Engineer: The target is a helix-turn-helix transcriptional regulator from a Chloroflexota bacterium, possibly just one domain of it.

Target sequence: MKTGSSAPRVWLNPVAVWELLDRLDISQNQLARLAGISPGHLSLLMNGKRSPAPGVRRRLMKALGVDDFHVLFVMERPAAADWSAETTTTPKRKKGDTQGHSE

Our binder is an antibody Fv, starting as: VH: EVQLVQSGAEVKKPGASVKVSCKASGYTSKLSIVYWVRQAPGQGLEWIGEIFLPVLITNFNEKFKSRATLTVDTSTSTAYLELSSLRSEDTAVYYCARLDGDIYWGQGTLVTVSS VL: DIQMTQSPSSLSASVGDRVTITCKASQNDDSTGAWFQQKPGKAPKGLIRSATTLWSGVPSRFSGSGSGTDFTLTISSLQPEDFATYYCQQRGDTTGTFGQGTKVEIK

In silico complex, binder last:
Amino acid sequence: MKTGSSAPRVWLNPVAVWELLDRLDISQNQLARLAGISPGHLSLLMNGKRSPAPGVRRRLMKALGVDDFHVLFVMERPAAADWSAETTTTPKRKKGDTQGHSE
Amino acid sequence: EVQLVQSGAEVKKPGASVKVSCKASGYTSKLSIVYWVRQAPGQGLEWIGEIFLPVLITNFNEKFKSRATLTVDTSTSTAYLELSSLRSEDTAVYYCARLDGDIYWGQGTLVTVSS
Amino acid sequence: DIQMTQSPSSLSASVGDRVTITCKASQNDDSTGAWFQQKPGKAPKGLIRSATTLWSGVPSRFSGSGSGTDFTLTISSLQPEDFATYYCQQRGDTTGTFGQGTKVEIK
């Protein structure tokens, strides 16, 4: 599998999509057509089995009339509690450098 | 609250075209669908087509696909149905409807096609 | 195109009756069913979307059921204002075909 550092993955928020489909009273397959992707591809996105590429994200935003990325998408992030732990100057760890290399 | 006001009644000859307008007043969302439906005298409802906002993608009843055009002027919140090559069987009341969290209907536009 | 067949085409009923109207689509096109009410000289009024969901302001005596190709509208206790013509619609991927209508008349 590919290794190295990677950017956070982006995931489609299916609840946000369902709310918009309900507002339009249209099916998921109709959304796929409006966004120019296959029904199977959209199903994978809705079930969390595939991360949408940037082009797919733009097409979904356009089809659903959404200007705010965070209405439709979530990024993989550390849990909120983990977020605060990183400032223990570690940064120290600095740098540490680096302190914590294991592999 | 959305209200839809359609253009006035029209009398046309066979072979002509008609363009019916449907103006929305009140707040309208970017994300909506505009439907067009007609009803011939004494008959049921017949779906003509729909246009999705904001992408402006259209779907048509196959019966009308070659003769109908749906457009929207977003600056005036007005949708249009143009039907060409009119025949006497196109005589009907033409309705627009807008789906925007709820469904709103225009008052209808009578189009009479006679020689 | 999808064909929508309503049954019955007309019926006579009394106030308080339970009324059932059915609609059958010629194909299952992964679409939703809708129901509309229309009185003479008036625009249609939405009753039900997505087979079972009432539009805002629609009385609870109206209900919808069904999926796939078979849809049913039920009025549990008919009221004087319910005498009208009812239409089903299947909104599919490429069509929004209406049934031919069911006229509900006072007996």

Where does it sit?

Analyst: On a patch of helices and loops spanning target L20 to L34 and K62 to D67. VH L31, I33, F52, I57 and L99 cover its leucines. Around them, VH K30 pairs with target D67, VH D100 with R23, VL R49 with D22 and D25, and VL D93 with R33. Numbering is sequential along each chain. Every structure and outcome here comes from computation, not from a lab measurement.

Engineer: Each design is compared with the best so far, our working design. If the binder carried VH D100E with VL R91V, would binding get stronger?

Analyst: No, it is predicted to weaken sharply. VH D100 forms a salt bridge with target R23, and VL R91 brushes D25 and Q30. The variant has no reliable placement, so I can't tell whether the longer acid or the lost arginine matters.

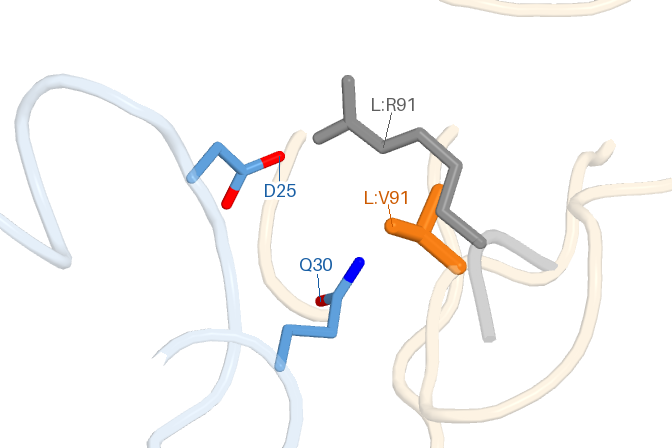
VL R91V on the earlier pose near target D25 and Q30, with the old side chain gray, the new one orange and target residues blue. Here and below, any dashes link polar atoms that lie close in one sampled model; the text counts only contacts that most of the models share.

Engineer: What happens with VL D30P/R49H?

Analyst: Predicted binding gets much weaker, and the pose is uncertain. VL D30 only grazes target N29, but VL R49 bridges to D22 and D25. Histidine is shorter and mostly neutral, a plausible loss beside those acids, though proline could also disturb its loop.

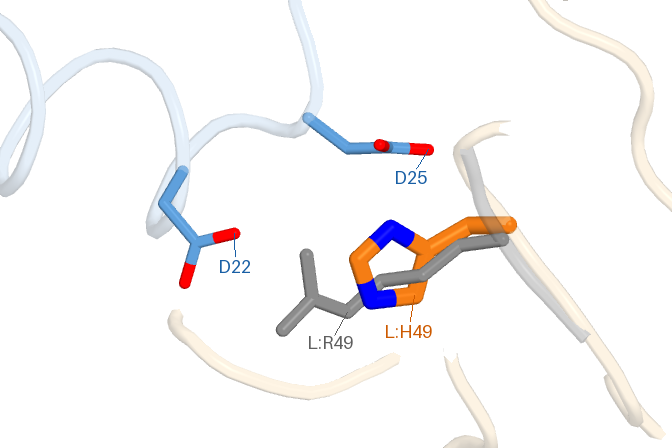
VL R49H on the earlier pose, beside target D22 and D25.

Engineer: Claim: VH I57V/G101R is a better binder. Agree or disagree?

Analyst: Disagree; it is predicted to bind worse. VH I57 rests against target L34, and VH G101 lies near R23. Valine offers less greasy surface, and arginine brings bulk and like charge toward R23. Without a dependable pose, both explanations are guesses.

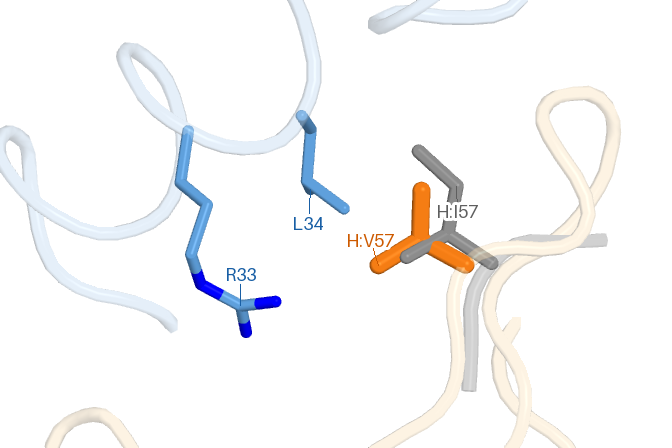
VH I57V with target R33 and L34.

Engineer: Would VH D100S with VL G96L strengthen binding?

Analyst: Yes, it is predicted to, and this becomes the working design. Serine gives up the salt bridge to target R23, VH S29 loses its hydrogen bond there too, and VL 96 makes no lasting target contact before or after. These contacts don't explain the gain, but they suggest the bridge is dispensable.

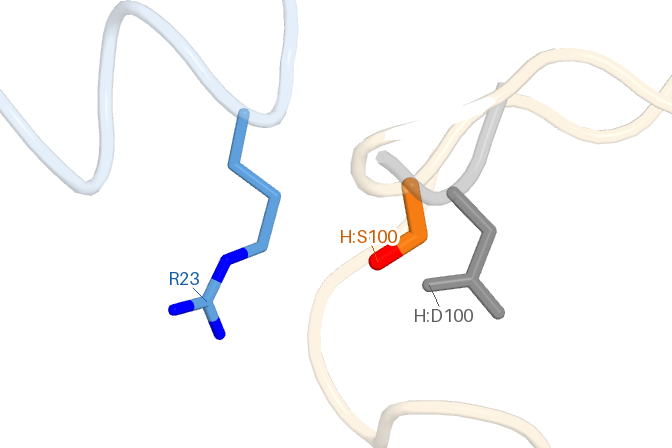
VH D100S beside target R23.

Engineer: What if we go with VH S32A/G101W?

Analyst: Modelled binding falls steeply, with no trustworthy pose. VH S32 only skims target L24, while VH G101 now forms a backbone-to-backbone hydrogen bond with R23. Such a close approach may leave no room for tryptophan, or for the earlier arginine.

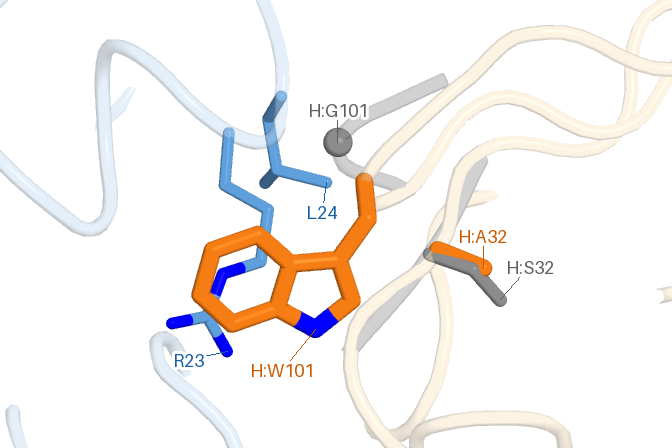
VH S32A/G101W on the earlier pose, near target R23 and L24.

Engineer: Claim: VH I33P/S100M beats the working design. Agreed?

Analyst: No; it is expected to bind far worse. VH I33 lies against target L24, and VH S100 just reaches R23. Proline could remove hydrophobic cover and strain the backbone, but the variant's placement is too uncertain to clear methionine.

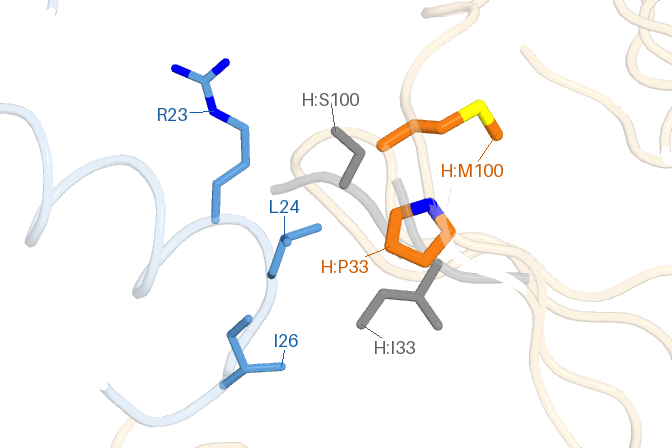
VH I33P/S100M on the earlier pose, near target R23, L24 and I26.

Engineer: If it carried VH S29P with VL D93S, would it bind more tightly?

Analyst: No, predicted binding stays about the same. VH 29 loses only a faint touch on target R23. VL D93 merely grazes Q30 and R33 in the working design, and serine does likewise. Little seems to be at stake, and we keep neither mutation.

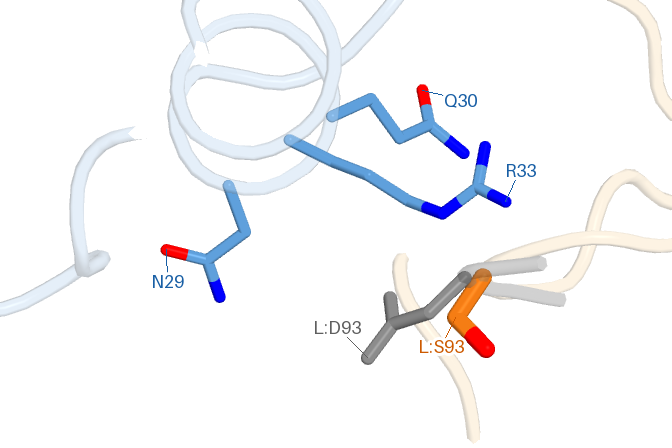
VL D93S with target N29, Q30 and R33.

Engineer: What happens with VH L31F/S32R?

Analyst: Binding gets far weaker in the prediction, which finds no settled pose. VH L31 nestles among target L20, L24 and L64, with VH S32 at the edge of L24. Phenylalanine may overfill that space, and arginine puts a large charged group beside a greasy patch.

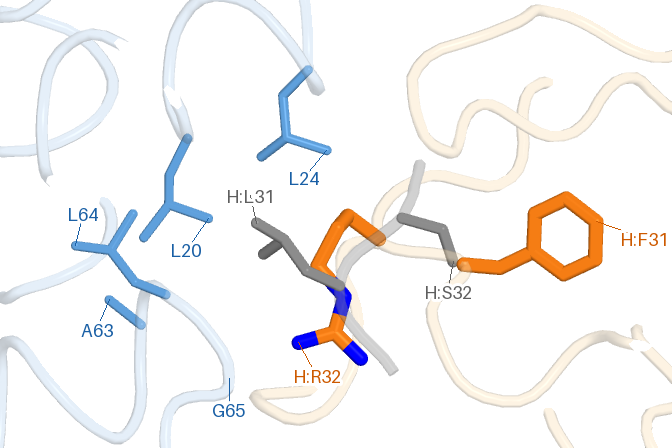
VH L31F/S32R on the earlier pose, near target L20, L24 and L64.

Engineer: Claim: VH V55R/I57H binds better. Agree or disagree?

Analyst: Disagree; the predicted binding is much worse. VH V55 leans on target K62 and A63, and VH I57 on L34. Both become polar, and arginine could be repelled by K62. That is inference, since the variant can't be placed with confidence.

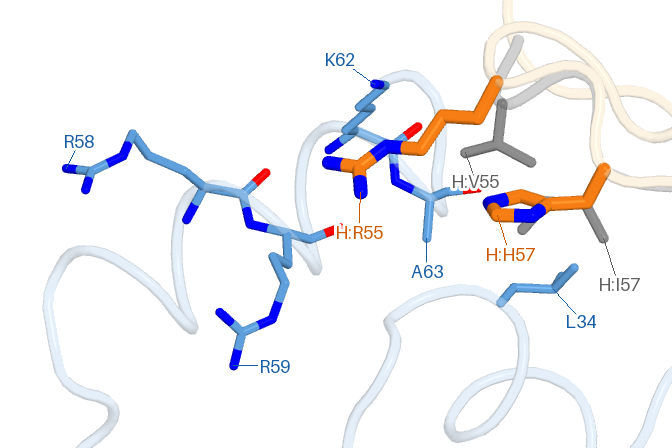
VH V55R/I57H on the earlier pose, near target L34, K62 and A63.

Engineer: Would VH S32N with VL R49H make binding stronger?

Analyst: No, it is computed to weaken greatly. Asparagine at VH 32 skims target L24 just as serine does. Histidine at VL 49 still touches D25 but loses the salt bridge to D22. Both designs carrying R49H fare badly, which points toward that charge, although neither isolates it.

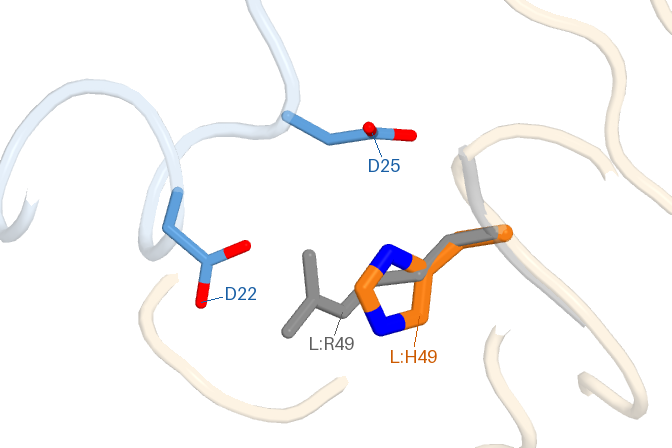
VL R49H with target D22 and D25.

Engineer: What does VH S29W/F52W do?

Analyst: It makes predicted binding much weaker and leaves the pose unresolved. VH S29 hardly reaches target R23, whereas VH F52 sits against L34. Tryptophan may be too large for the phenylalanine's place, but either new ring could be responsible.

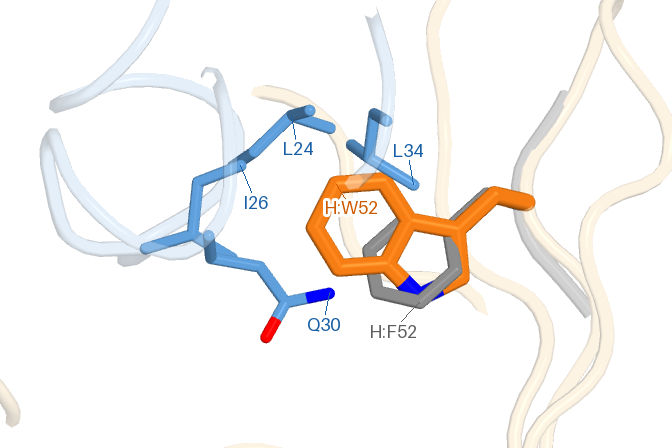
VH F52W on the earlier pose, among target L24, I26, Q30 and L34.

Engineer: Claim: VH I57S with VL R49K is a better binder. Do you agree?

Analyst: I disagree; it is predicted to be far worse. Lysine at VL 49 keeps the bridge to target D22 and the contact with D25, and adds a hydrogen bond to D22's backbone. Serine at VH 57, however, nearly lets go of L34, and VH K30 leaves G65. Lost hydrophobic contact looks the likelier cause, consistent with the valine and histidine designs at VH 57.

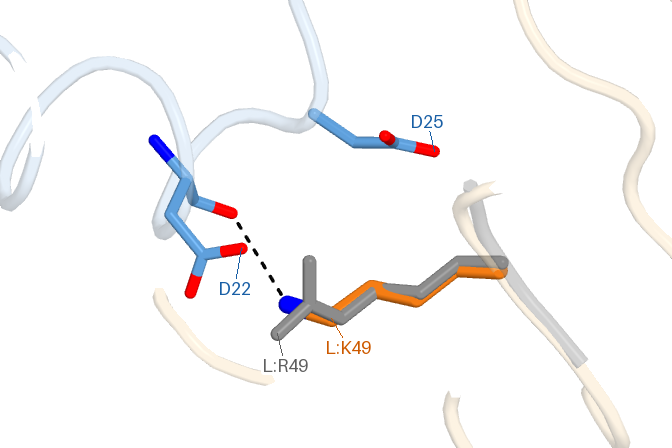
VL R49K with target D22 and D25.

Engineer: With VH L31P/F52T, would binding get stronger?

Analyst: No, it is expected to stay about the same, so the working design stands. The pose shifts: proline keeps target L20 and L24 but trades L64 for G65, and threonine leaves L34. VH P54 moves from G65 to D67, while VH K30 abandons its D67 bridge and approaches the like-charged R23. Smaller residues seem tolerable here through a different fit.

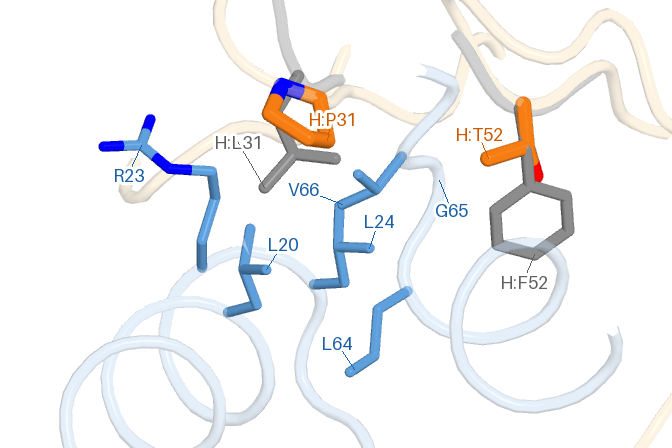
VH L31P/F52T near target L20, L24, L64 and G65, with the old binder laid onto the new pose.

Engineer: What happens if we go with VH P54S and VL D93E?

Analyst: Predicted binding improves, and we carry both forward. Proline at VH 54 rests on target G65, whereas serine donates a hydrogen bond to A63's backbone. Glutamate at VL 93 reaches farther than aspartate, turning a glancing touch into a salt bridge with R33. VH L31 also gains contact with R23. Either mutation could account for the gain.

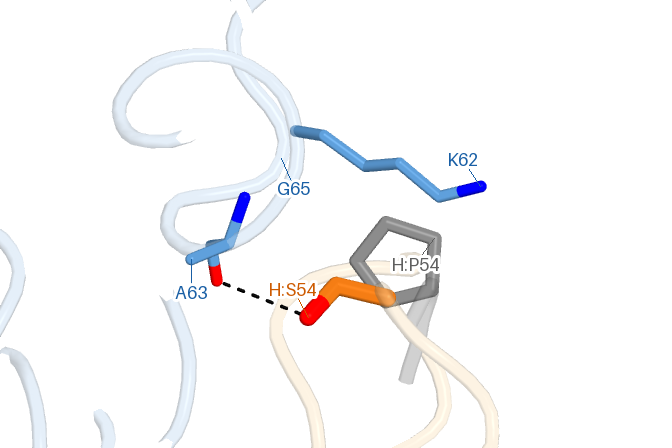
VH P54S with target K62, A63 and G65.

Engineer: Claim: VH L99K with VL D30N binds better. Agree or disagree?

Analyst: Agree, it is predicted to, and it becomes the working design. Lysine's long stem keeps the leucine's contact with target L24 while its charged tip pairs with D25. VL R49 regains its D25 bridge and its bond to D22's backbone, and VH F52 reaches L24, though VH K30 leaves G65. VL 30 has no stable target contact either way, so lysine is the likelier contributor, without being isolated.

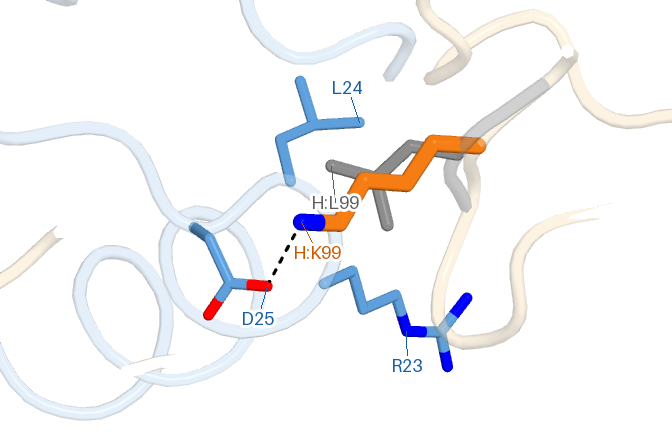
VH L99K with target R23, L24 and D25.

Engineer: If it carried VH F52W with VL S50Y, would binding strengthen?

Analyst: No, modelled binding drops sharply, and no pose is convincing. VH F52 now fits against target L24, I26 and L34, and VL S50 hydrogen-bonds to D25. Larger rings could crowd both spots, echoing the earlier design with F52W.

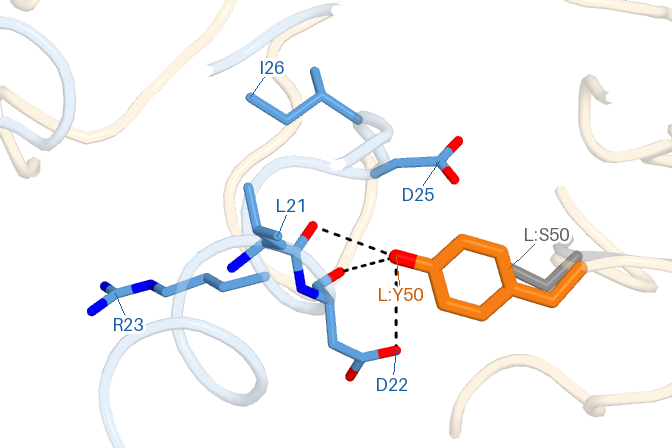
VL S50Y near target D22, D25 and I26.

Engineer: What about VH S54D/K99E?

Analyst: Predicted binding gets far weaker, again without a reliable pose. Aspartate normally can't donate serine's hydrogen bond to target A63, and glutamate replaces the bridge to D25 with a like charge. Either could plausibly unsettle the interface.

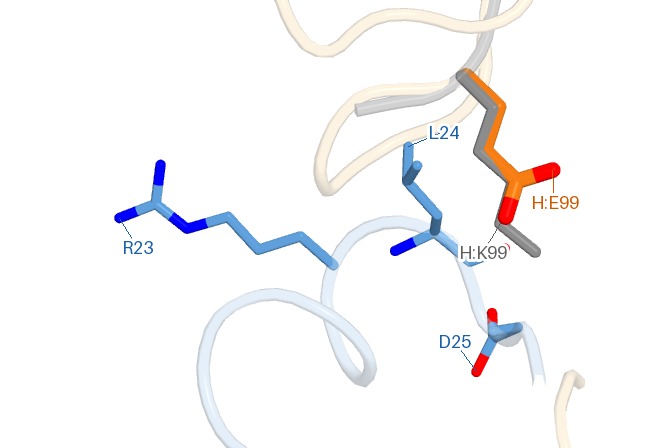
VH K99E on the earlier pose, near target R23, L24 and D25.

Engineer: Claim: VH I33T with VL T94E is a better binder. Agreed?

Analyst: No; it is predicted to bind much worse. Glutamate at VL 94 keeps touching target R33 and adds a salt bridge, and new hydrogen bonds link VH S54 to K62's backbone and VH N59 to R33. But VH 33, F52 and K99 all lose L24, and VL R49 loses its D25 bridge. Extra polar contacts apparently can't repay uncovering that leucine.

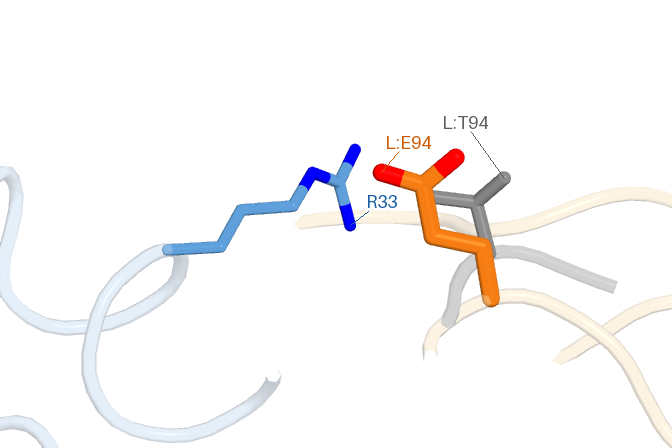
VL T94E beside target R33.

Engineer: Which design is best overall?

Analyst: The one with VH P54S/L99K/D100S and VL D30N/D93E/G96L. It is predicted to bind far better than the start, with a confidently modelled interface.

Final sequences: VH: EVQLVQSGAEVKKPGASVKVSCKASGYTSKLSIVYWVRQAPGQGLEWIGEIFLSVLITNFNEKFKSRATLTVDTSTSTAYLELSSLRSEDTAVYYCARKSGDIYWGQGTLVTVSS VL: DIQMTQSPSSLSASVGDRVTITCKASQNDNSTGAWFQQKPGKAPKGLIRSATTLWSGVPSRFSGSGSGTDFTLTISSLQPEDFATYYCQQRGETTLTFGQGTKVEIK

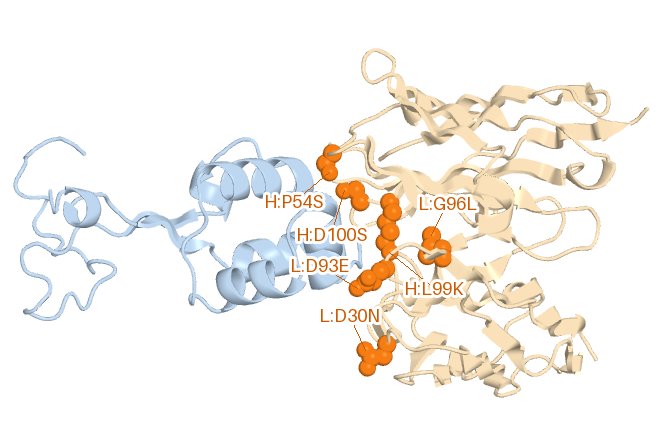
The final complex, with the target pale blue, the binder pale orange and side chains that differ from the start as orange spheres.

Engineer: So what does this target want from a binder?

Analyst: The predictions favor a snug hydrophobic center, with VH L31, I33, F52 and I57 covering target L20, L24, I26, L34 and L64, and VH V55 against K62 and A63. Around it, they favor matched charges with enough reach: VL R49 and VH K99 for the acidic D22/D25 patch, VH K30 for D67, and VL E93 for R33. Small residues suit the close approaches, with VH S54 and G101 bonding to the target's backbone and VL S50 to D25.

They disfavor added bulk at VH 31, 32, 52 and 101, smaller or polar residues at VH 33 and 57, histidine at VL 49, and an acid facing D25. Because mutations come in pairs, these single-position preferences remain inferences. Above all, the predictions favor adding polar contacts only while target L24 and L34 stay covered.